# Antibody substitutions against ribosomal protein uL24

This site on the large ribosomal subunit protein uL24 of *Bacillus subtilis* mixes lysine-rich loops and a few acidic groups with exposed hydrophobic side chains. A binder must cover the nonpolar surface while compensating any charges it takes out of water.

Target sequence: MHVKKGDKVMVISGKDKGKQGTILAAFPKKDRVLVEGVNMVKKHSKPTQANPQGGISNQEAPIHVSNVMPLDPKTGEVTRVGYKVEDGKKVRVAKKSGQVLDK

Starting antibody Fv: VH: QVQLVQSGAEVKKPGASVKVSCKASGYTLTINVIHWVRQAPGQGLEWMGRINTFYGQTKYAPRLQDRVTMTRDTSTSTVYMELSSLRSEDTAVYYCARLGTFKLLPELAKSYWGQGTTVTVSS VL: DVVMTQSPLSLPVTLGQPASISCKSSQSLVNSEGDTYLNWFQQRPGQSPRRLIYKVSNRDSGVPDRFSGSGSGTDFTLKISRVEAEDVGVYYCMQMSLDPDTFGQGTRLEIK

This is the structural model for those sequences.
């Protein structure tokens, strides 16, 4: 999986194409991710003593990981992921600009 | 329509600091990279740095790195450039700019410049 | 730093005639993905700069088609096919391929 929790991504296909968000969760076994503000669905909450009114809330639903690409910190464009060694560790970089993605 | 609107002109003494604001309005997509460029009287354009408002990352021109700070306030769609330890050679017009290059999404291939903020540093 | 060298620095042109401005970089501006982030800007007297061209040859929205950009590697050209009175100003190339981003020194276009 080319992305992980915390990555800044753009949706590159589907109904949310062009939206930008942070990955909230990754599900590698299913090739799915949750992206903040993307694939919003309604969820009904039943009344409880803590929330006696209940209600309807919007939540992110998973999308396939092929629908997202990381954003390049320099250009603001989508980028493929490369790698380099920094401080003795392998880090992910934006291929177009060479900017580090893991900071 | 998208606009970058900058704060008004400043007159400062040597050794002071100046903080220039740049507010984005009329844009429904997040503007994620803002450049700062200055122009001394009768001179060319000098790149000062950039801020990515989504990542929070900055990059500064090496000549200014010790004196410049760029910050953001996402709740107001505003970025700031602060230049400290001002000298007379810092007298210039300061511009913010969005220089989009992503051709496949036309909204992200547009460019916008602020109106400029004159900063005068005099003893 | 990448040095961007423009020539000529002063360009007097007769109305209706073509103009050409050269911009040369001290290093190749092509990245590992084959992109070249070379821009051209126009600054009319008393105004903010305006981008004309991005990524070597792509014209910004609203820029007349008499403006064109070309080049590769280290050598780039802005052409104006027929100079008009409103084209008076200073023209800058700028590279965004390598940090720090850098401008050329500018070319003043004048009507003679």
């Amino acid at each position: 999986m080319h992305v992980k929790k915390g990555d800044k991504v753009m949706v590159i296909s589907g109904k949310d194409k062009g939206k930008q968000g942070t990955i909230l969760a990754a599900f590698p076994k299913k090739d799915r991710v949750l992206v903040e503000g993307v694939n919003m669905v309604k969820k009904h909450s039943k009344p409880t003593q803590a929330n006696p009114q209940g209600g309807i809330s919007n939540q992110e639903a998973p999308i396939h990981v092929s629908n997202v690409m990381p954003l390049d910190p320099k250009t603001g464009e989508v980028t493929r992921v490369g790698y380099k060694v920094e401080d003795g560790k392998k880090v992910r970089v934006a291929k177009k600009s060479g900017q580090v993605l893991d900071k | 329509q998208v606009q970058l609107v900058q704060s008004g002109a400043e007159v400062k003494k040597p050794g002071a600091s100046v903080k220039v604001s740049c507010k984005a309005s009329g844009y429904t997509l997040t503007i994620n990279v803002i450049h700062w460029v200055r122009q001394a009287p009768g001179q060319g354009l000098e790149w000062m740095g950039r801020i990515n408002t989504f990542y929070g990352q900055t990059k500064y021109a090496p000549r200014l790195q010790d004196r410049v700070t760029m910050t953001r306030d996402t709740s107001t769609s505003t970025v700031y450039m602060e230049l400290s330890s001002l000298r007379s050679e810092d007298t210039a017009v300061y511009y913010c700019a969005r220089l989009g290059t992503f051709k496949l999404l036309p909204e992200l291939a547009k460019s916008y410049w602020g109106q400029g903020t004159t900063v005068t540093v005099s003893s | 730093d990448v040095v961007m060298t423009q020539s000529p620095l002063s360009l007097p042109v007769t109305l209706g005639q073509p103009a050409s401005i050269s911009c040369k970089s001290s290093q190749s501006l092509v990245n590992s993905e084959g992109d070249t982030y070379l821009n051209w800007f126009q600054q009319r007297p008393g105004q903010s700069p305006r981008r004309l061209i991005y990524k070597v040859s792509n014209r910004d929205s609203g820029v007349p088609d008499r403006f064109s950009g070309s080049g590769s590697g280290t050598d780039f050209t802005l052409k104006i096919s027929r100079v008009e009175a409103e084209d008076v100003g200073v023209y800058y190339c700028m590279q965004m391929s390598l940090d720090p981003d850098t401008f050329g020194q500018g070319t003043r276009l004048e009507i003679k």

Numbering is sequential along each chain and follows no antibody scheme. All structures and outcomes come from computation, with nothing measured experimentally.

In the starting model, the heavy chain covers target Met10, Leu71 and Pro73, while the light chain forms salt bridges with target Lys74, Glu77, Arg80 and Lys96.

## 1. Heavy-chain F54W

Predicted binding is about the same with heavy-chain F54W as in the starting design. In CDR-H2, Phe54 lies against target Lys8, Gln20, Gly21 and Leu71. Tryptophan keeps Lys8 but otherwise meets Asp72, Pro73 and Gly76, and heavy-chain Tyr55 loses its hold on Leu71. The larger ring appears to trade one set of contacts for a comparable one, and it is not kept.

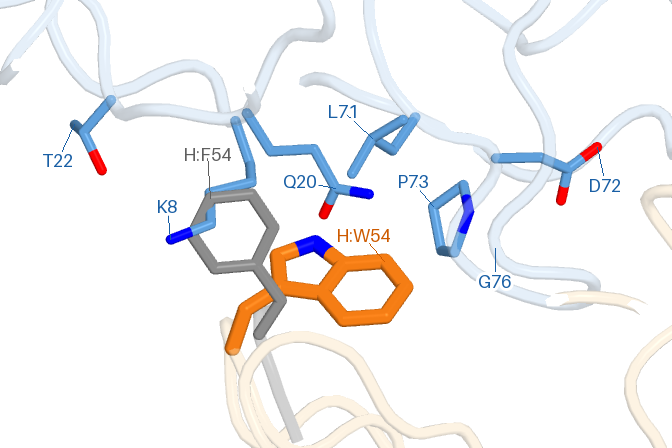
Heavy-chain F54W, with the old side chain gray, the new one orange and target residues, including Lys8, Leu71 and Pro73, blue. These views use one predicted model apiece and draw its polar contacts as dashes; the text counts only contacts that most of the models share.

## 2. Heavy-chain T101Y

Heavy-chain T101Y is probably inferior by the score and is dropped. Thr101 in CDR-H3 hydrogen-bonds to target Glu77, whereas tyrosine rests against Thr75 and Glu77 without that bond. A short hydroxyl side chain may suit this carboxylate better than a bulky ring.

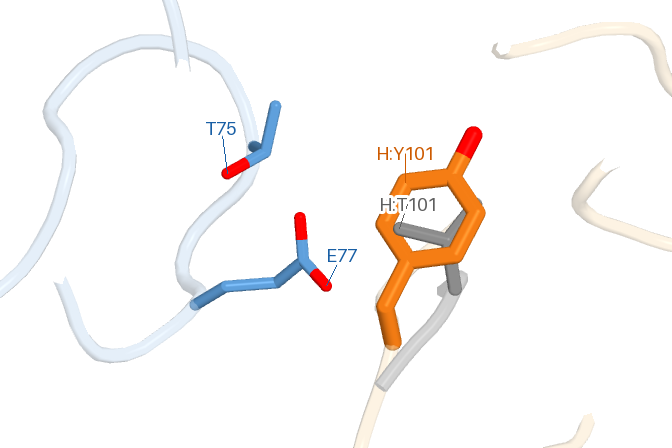
Heavy-chain T101Y beside target Thr75 and Glu77.

## 3. Light-chain E33Y

Predicted affinity falls sharply with light-chain E33Y, which is discarded. Glu33 in CDR-L1 forms a salt bridge with target Arg80 and lies along Lys95 and Lys96. Removing an acid from this basic patch may be costly, but the mutant cannot be placed reliably, so the tyrosine's contacts are unknown.

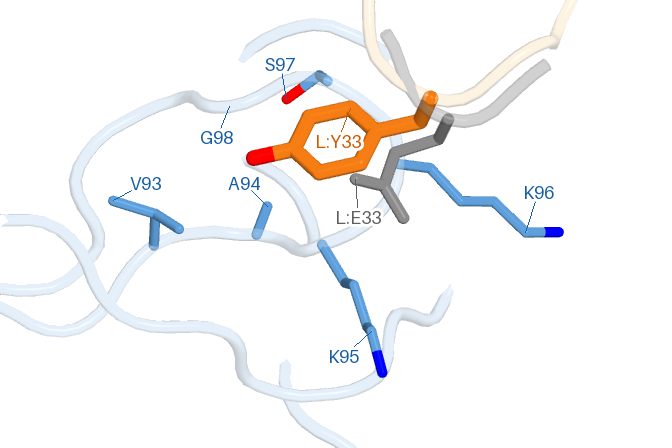
Light-chain E33Y near target Lys95 and Lys96, with the old binder superimposed on the new pose.

## 4. Heavy-chain Y55N

Heavy-chain Y55N is predicted to be very harmful and is not kept. Tyr55 in CDR-H2 sits against target Lys8, Leu71 and Pro73 and hydrogen-bonds to the Leu71 backbone. Asparagine presumably lacks the reach and surface to do both jobs, although the mutant's modelled position is too uncertain to confirm this.

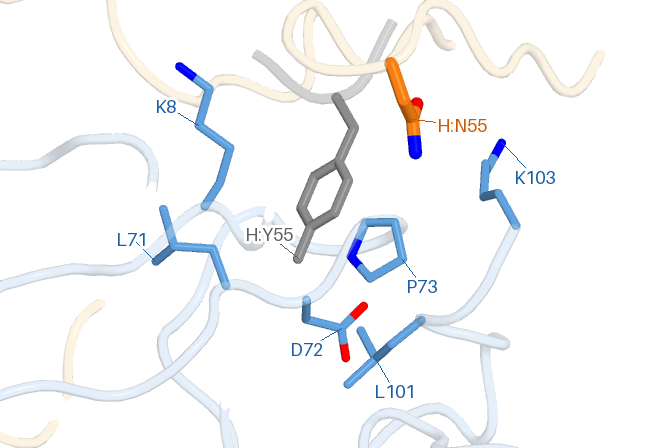
Heavy-chain Y55N with target residues including Lys8, Leu71 and Pro73.

## 5. Heavy-chain R50E

With heavy-chain R50E, predicted binding is probably weaker. Arg50 in CDR-H2 touches target Lys74 despite their like charges, and glutamate replaces this with a salt bridge, adding a hydrogen bond to target Gln99. However, the binder shifts: heavy-chain Asn52 loses target Pro73, and heavy-chain Phe54 loses target Lys8. These losses may outweigh the improved charge pairing, and arginine stays.

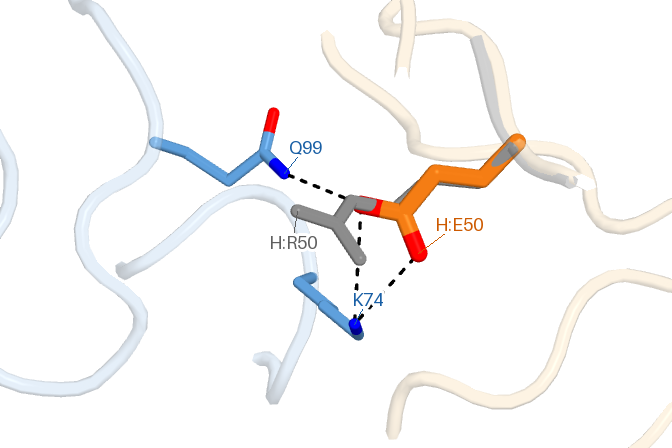
Heavy-chain R50E near target Lys74 and Gln99, with the old binder overlaid on the new pose.

## 6. Light-chain L98Q

Light-chain L98Q is predicted to be harmless but brings no clear gain. Leucine and glutamine at this CDR-L3 position both only graze target Lys74, so a neutral polar group seems to offer little here. The starting design remains the running best.

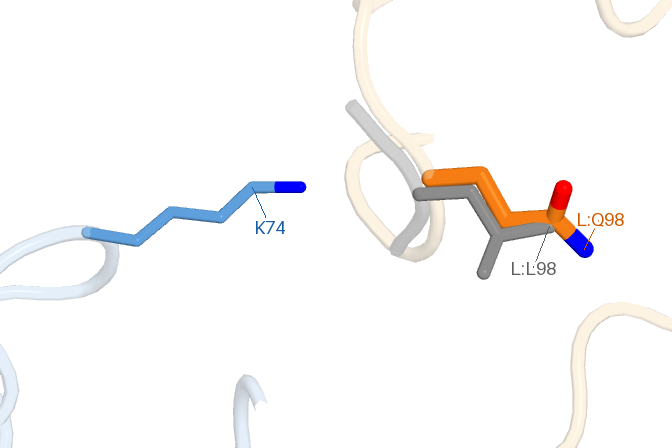
Light-chain L98Q and target Lys74.

## 7. Heavy-chain F102G

Heavy-chain F102G gives weaker predicted binding and is set aside. Phe102 in CDR-H3 covers target Met10, Glu77 and Val78, and its backbone hydrogen-bonds to Glu77. Glycine makes no lasting contact. Lost packing and a more flexible loop are both plausible causes.

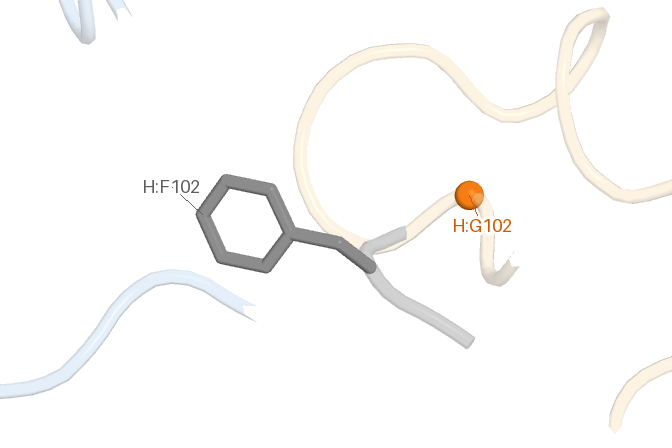
Heavy-chain F102G, with the old binder overlaid on the new pose and no target residue near enough to draw.

## 8. Light-chain L98E

Predicted affinity rises with light-chain L98E, and this mutant becomes the running best. Like leucine, glutamate only brushes target Lys74, so direct contacts do not explain the gain. Because the similarly sized glutamine makes no difference, longer-range attraction to the lysine-rich surface is a reasonable inference.

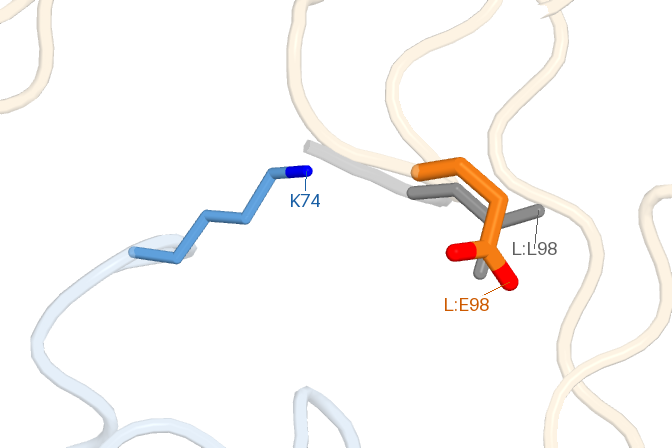
Light-chain L98E and target Lys74.

## 9. Heavy-chain F54Y/light-chain D35W

The heavy-chain F54Y/light-chain D35W mutant is inferior to the running best by the score. Tyr54 keeps most of the phenylalanine's packing and adds hydrogen bonds to the backbone of target Gly21 and Thr22. In CDR-L1, Trp35 merely leans on target Lys96, where Asp35 forms a salt bridge. The bond from heavy-chain Thr101 to target Glu77 also disappears. The polar losses may dominate, but neither substitution is tested alone, and neither is kept.

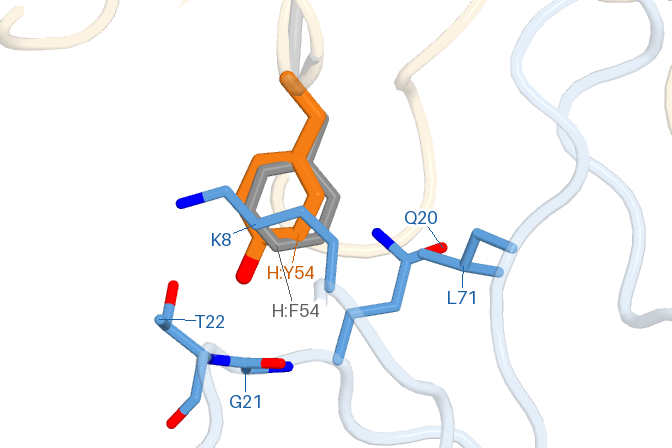
Heavy-chain F54Y among target Lys8, Gln20, Gly21, Thr22 and Leu71.

## 10. Light-chain S97D

Light-chain S97D leaves predicted affinity essentially unchanged, so serine stays. Ser97 in CDR-L3 scarcely reaches target Lys74. Aspartate hydrogen-bonds to it, but through its backbone, and the new carboxylate forms no salt bridge. Heavy-chain contacts are both gained and lost, perhaps cancelling out.

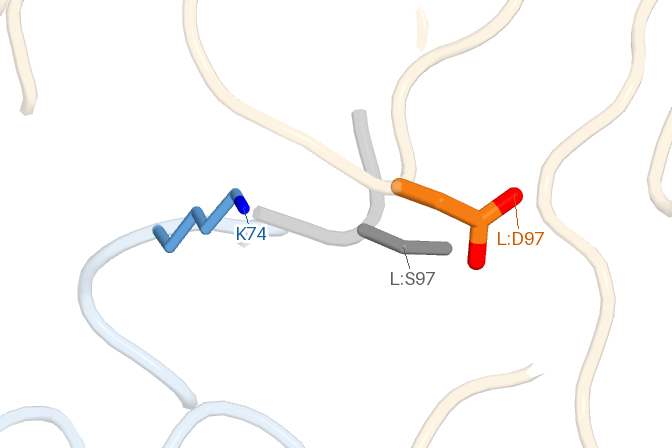
Light-chain S97D beside target Lys74.

## 11. Heavy-chain F102Q

Predicted binding is stronger with heavy-chain F102Q, which joins light-chain L98E in the running best. Glutamine retains contact with target Met10 and Glu77 but gives up Val78. Nearby, heavy-chain Leu104 settles onto target Met10 and Ile12 as heavy-chain Leu105 leaves Met10, and heavy-chain Thr101 adds packing against Glu77. Together with the glycine result, this suggests that the loop benefits from a side chain here, but that it need not be aromatic.

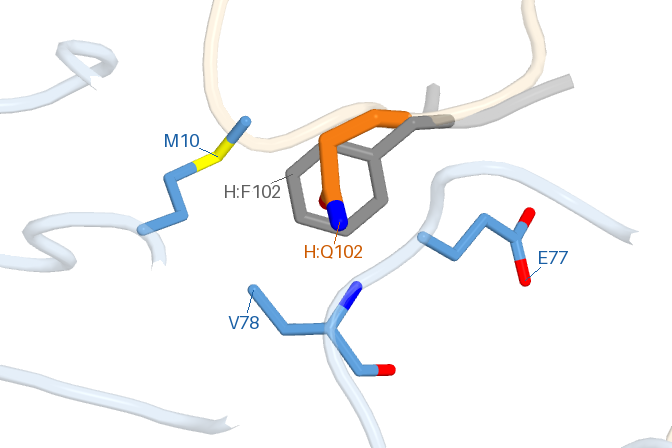
Heavy-chain F102Q with target Met10, Glu77 and Val78.

## 12. Light-chain Y37R/D101S

Light-chain Y37R/D101S is predicted to be slightly helpful, and both substitutions enter the running best. In CDR-L1, Arg37 stays against target Thr75 and replaces the tyrosine's hydrogen bond to Glu77 with a salt bridge. In CDR-L3, Ser101 gives up the aspartate's salt bridge to target Lys74, while the backbone of light-chain Ser97 gains a hydrogen bond to that lysine. Light-chain Asp35 also loses its salt bridge to target Lys96. The small gain may be the balance of these exchanges and cannot be assigned to either substitution.

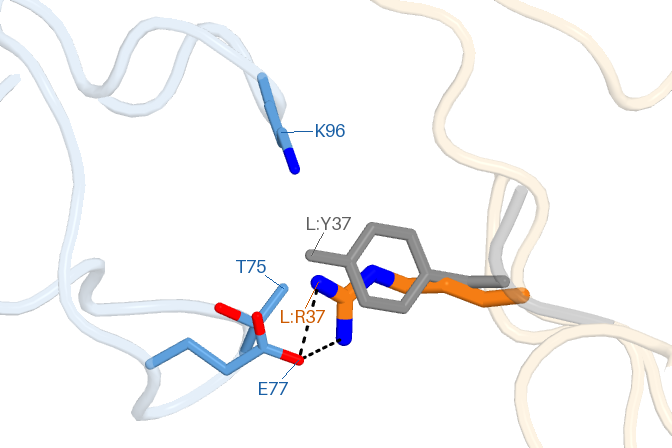
Light-chain Y37R with target Thr75, Glu77 and Lys96.

## 13. Heavy-chain F54Y/light-chain D99S

Predicted binding is far weaker for heavy-chain F54Y/light-chain D99S, and the pair is dropped. Tyr54 preserves the ring's packing and hydrogen-bonds to the backbone of target Gln20 and Gly21. Ser99 in CDR-L3 loses the aspartate's salt bridge to target Lys74, which pairs with light-chain Glu33 instead. With light-chain Asp101 already gone, Asp99 may be especially important, though a cost from F54Y cannot be excluded.

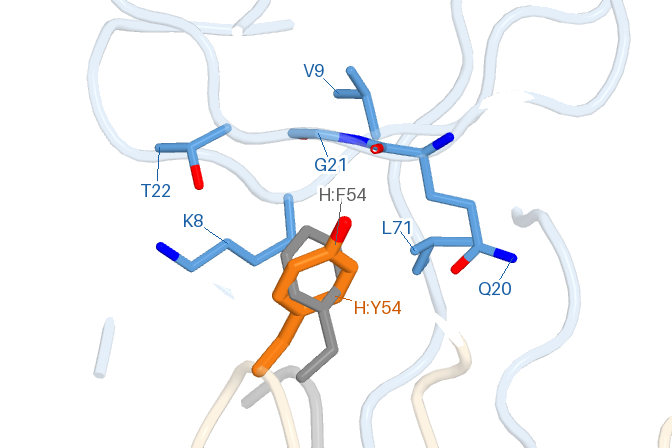
Heavy-chain F54Y with target residues including Lys8, Gln20, Gly21 and Leu71.

## 14. Light-chain E33Y/D99Y

With light-chain E33Y/D99Y, predicted affinity falls, and neither substitution is kept. Tyr33 lies along target Lys95 and Lys96, as Glu33 does in the running best. Tyr99 touches target Lys74 but cannot replace the aspartate's salt bridge. Removing two acids beside lysines is a likely cause, although their separate effects are unresolved.

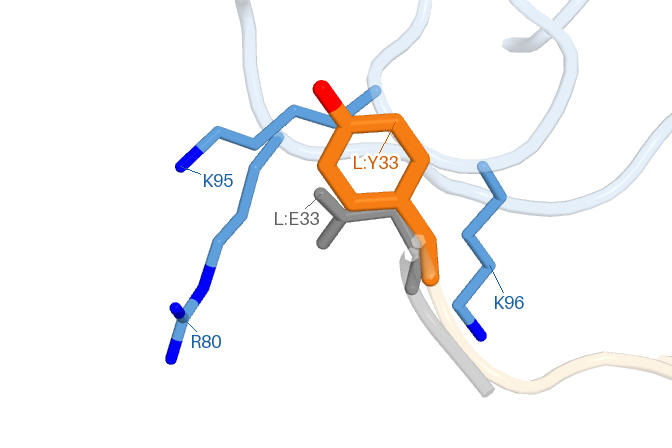
Light-chain E33Y with target Arg80, Lys95 and Lys96.

## The final design

The best design is mutant 12, which carries heavy-chain F102Q and light-chain Y37R/L98E/D101S. It is far superior to the start by the score, and its interface is predicted with confidence.

Final sequence: VH: QVQLVQSGAEVKKPGASVKVSCKASGYTLTINVIHWVRQAPGQGLEWMGRINTFYGQTKYAPRLQDRVTMTRDTSTSTVYMELSSLRSEDTAVYYCARLGTQKLLPELAKSYWGQGTTVTVSS VL: DVVMTQSPLSLPVTLGQPASISCKSSQSLVNSEGDTRLNWFQQRPGQSPRRLIYKVSNRDSGVPDRFSGSGSGTDFTLKISRVEAEDVGVYYCMQMSEDPSTFGQGTRLEIK

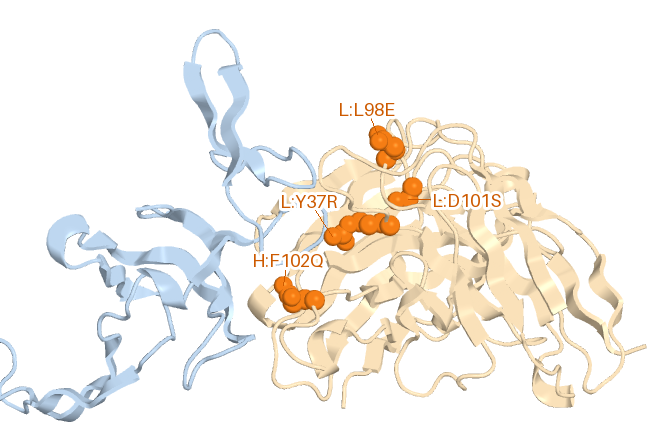
The whole final complex, with the target pale blue, the binder pale orange and side chains that differ from the start as orange spheres.

## What this target wants from a binder

On the heavy chain, the predictions favor aromatic rings at positions 54 and 55 over target Lys8, Leu71 and Pro73, with Tyr55 also bonding to the target backbone. In CDR-H3, leucines cover target Met10 and Ile12, and a small hydroxyl side chain at 101 probably suits target Glu77. Glutamine is preferred at 102, perhaps for shaping the loop, since it makes no steady contact in the final model.

On the light chain, they favor acids at 33, 35, 98 and 99, facing target Lys74, Lys95 and Lys96, although the evidence for 35 and 99 comes from double mutants. Light-chain Arg37 and Lys55 supply positive partners for target Glu77.

The predictions argue against replacing those acids with aromatics, shortening heavy-chain Tyr55 or putting glycine at heavy-chain 102. An added salt bridge or hydrogen bond is not enough in itself, and should be weighed against the contacts lost elsewhere.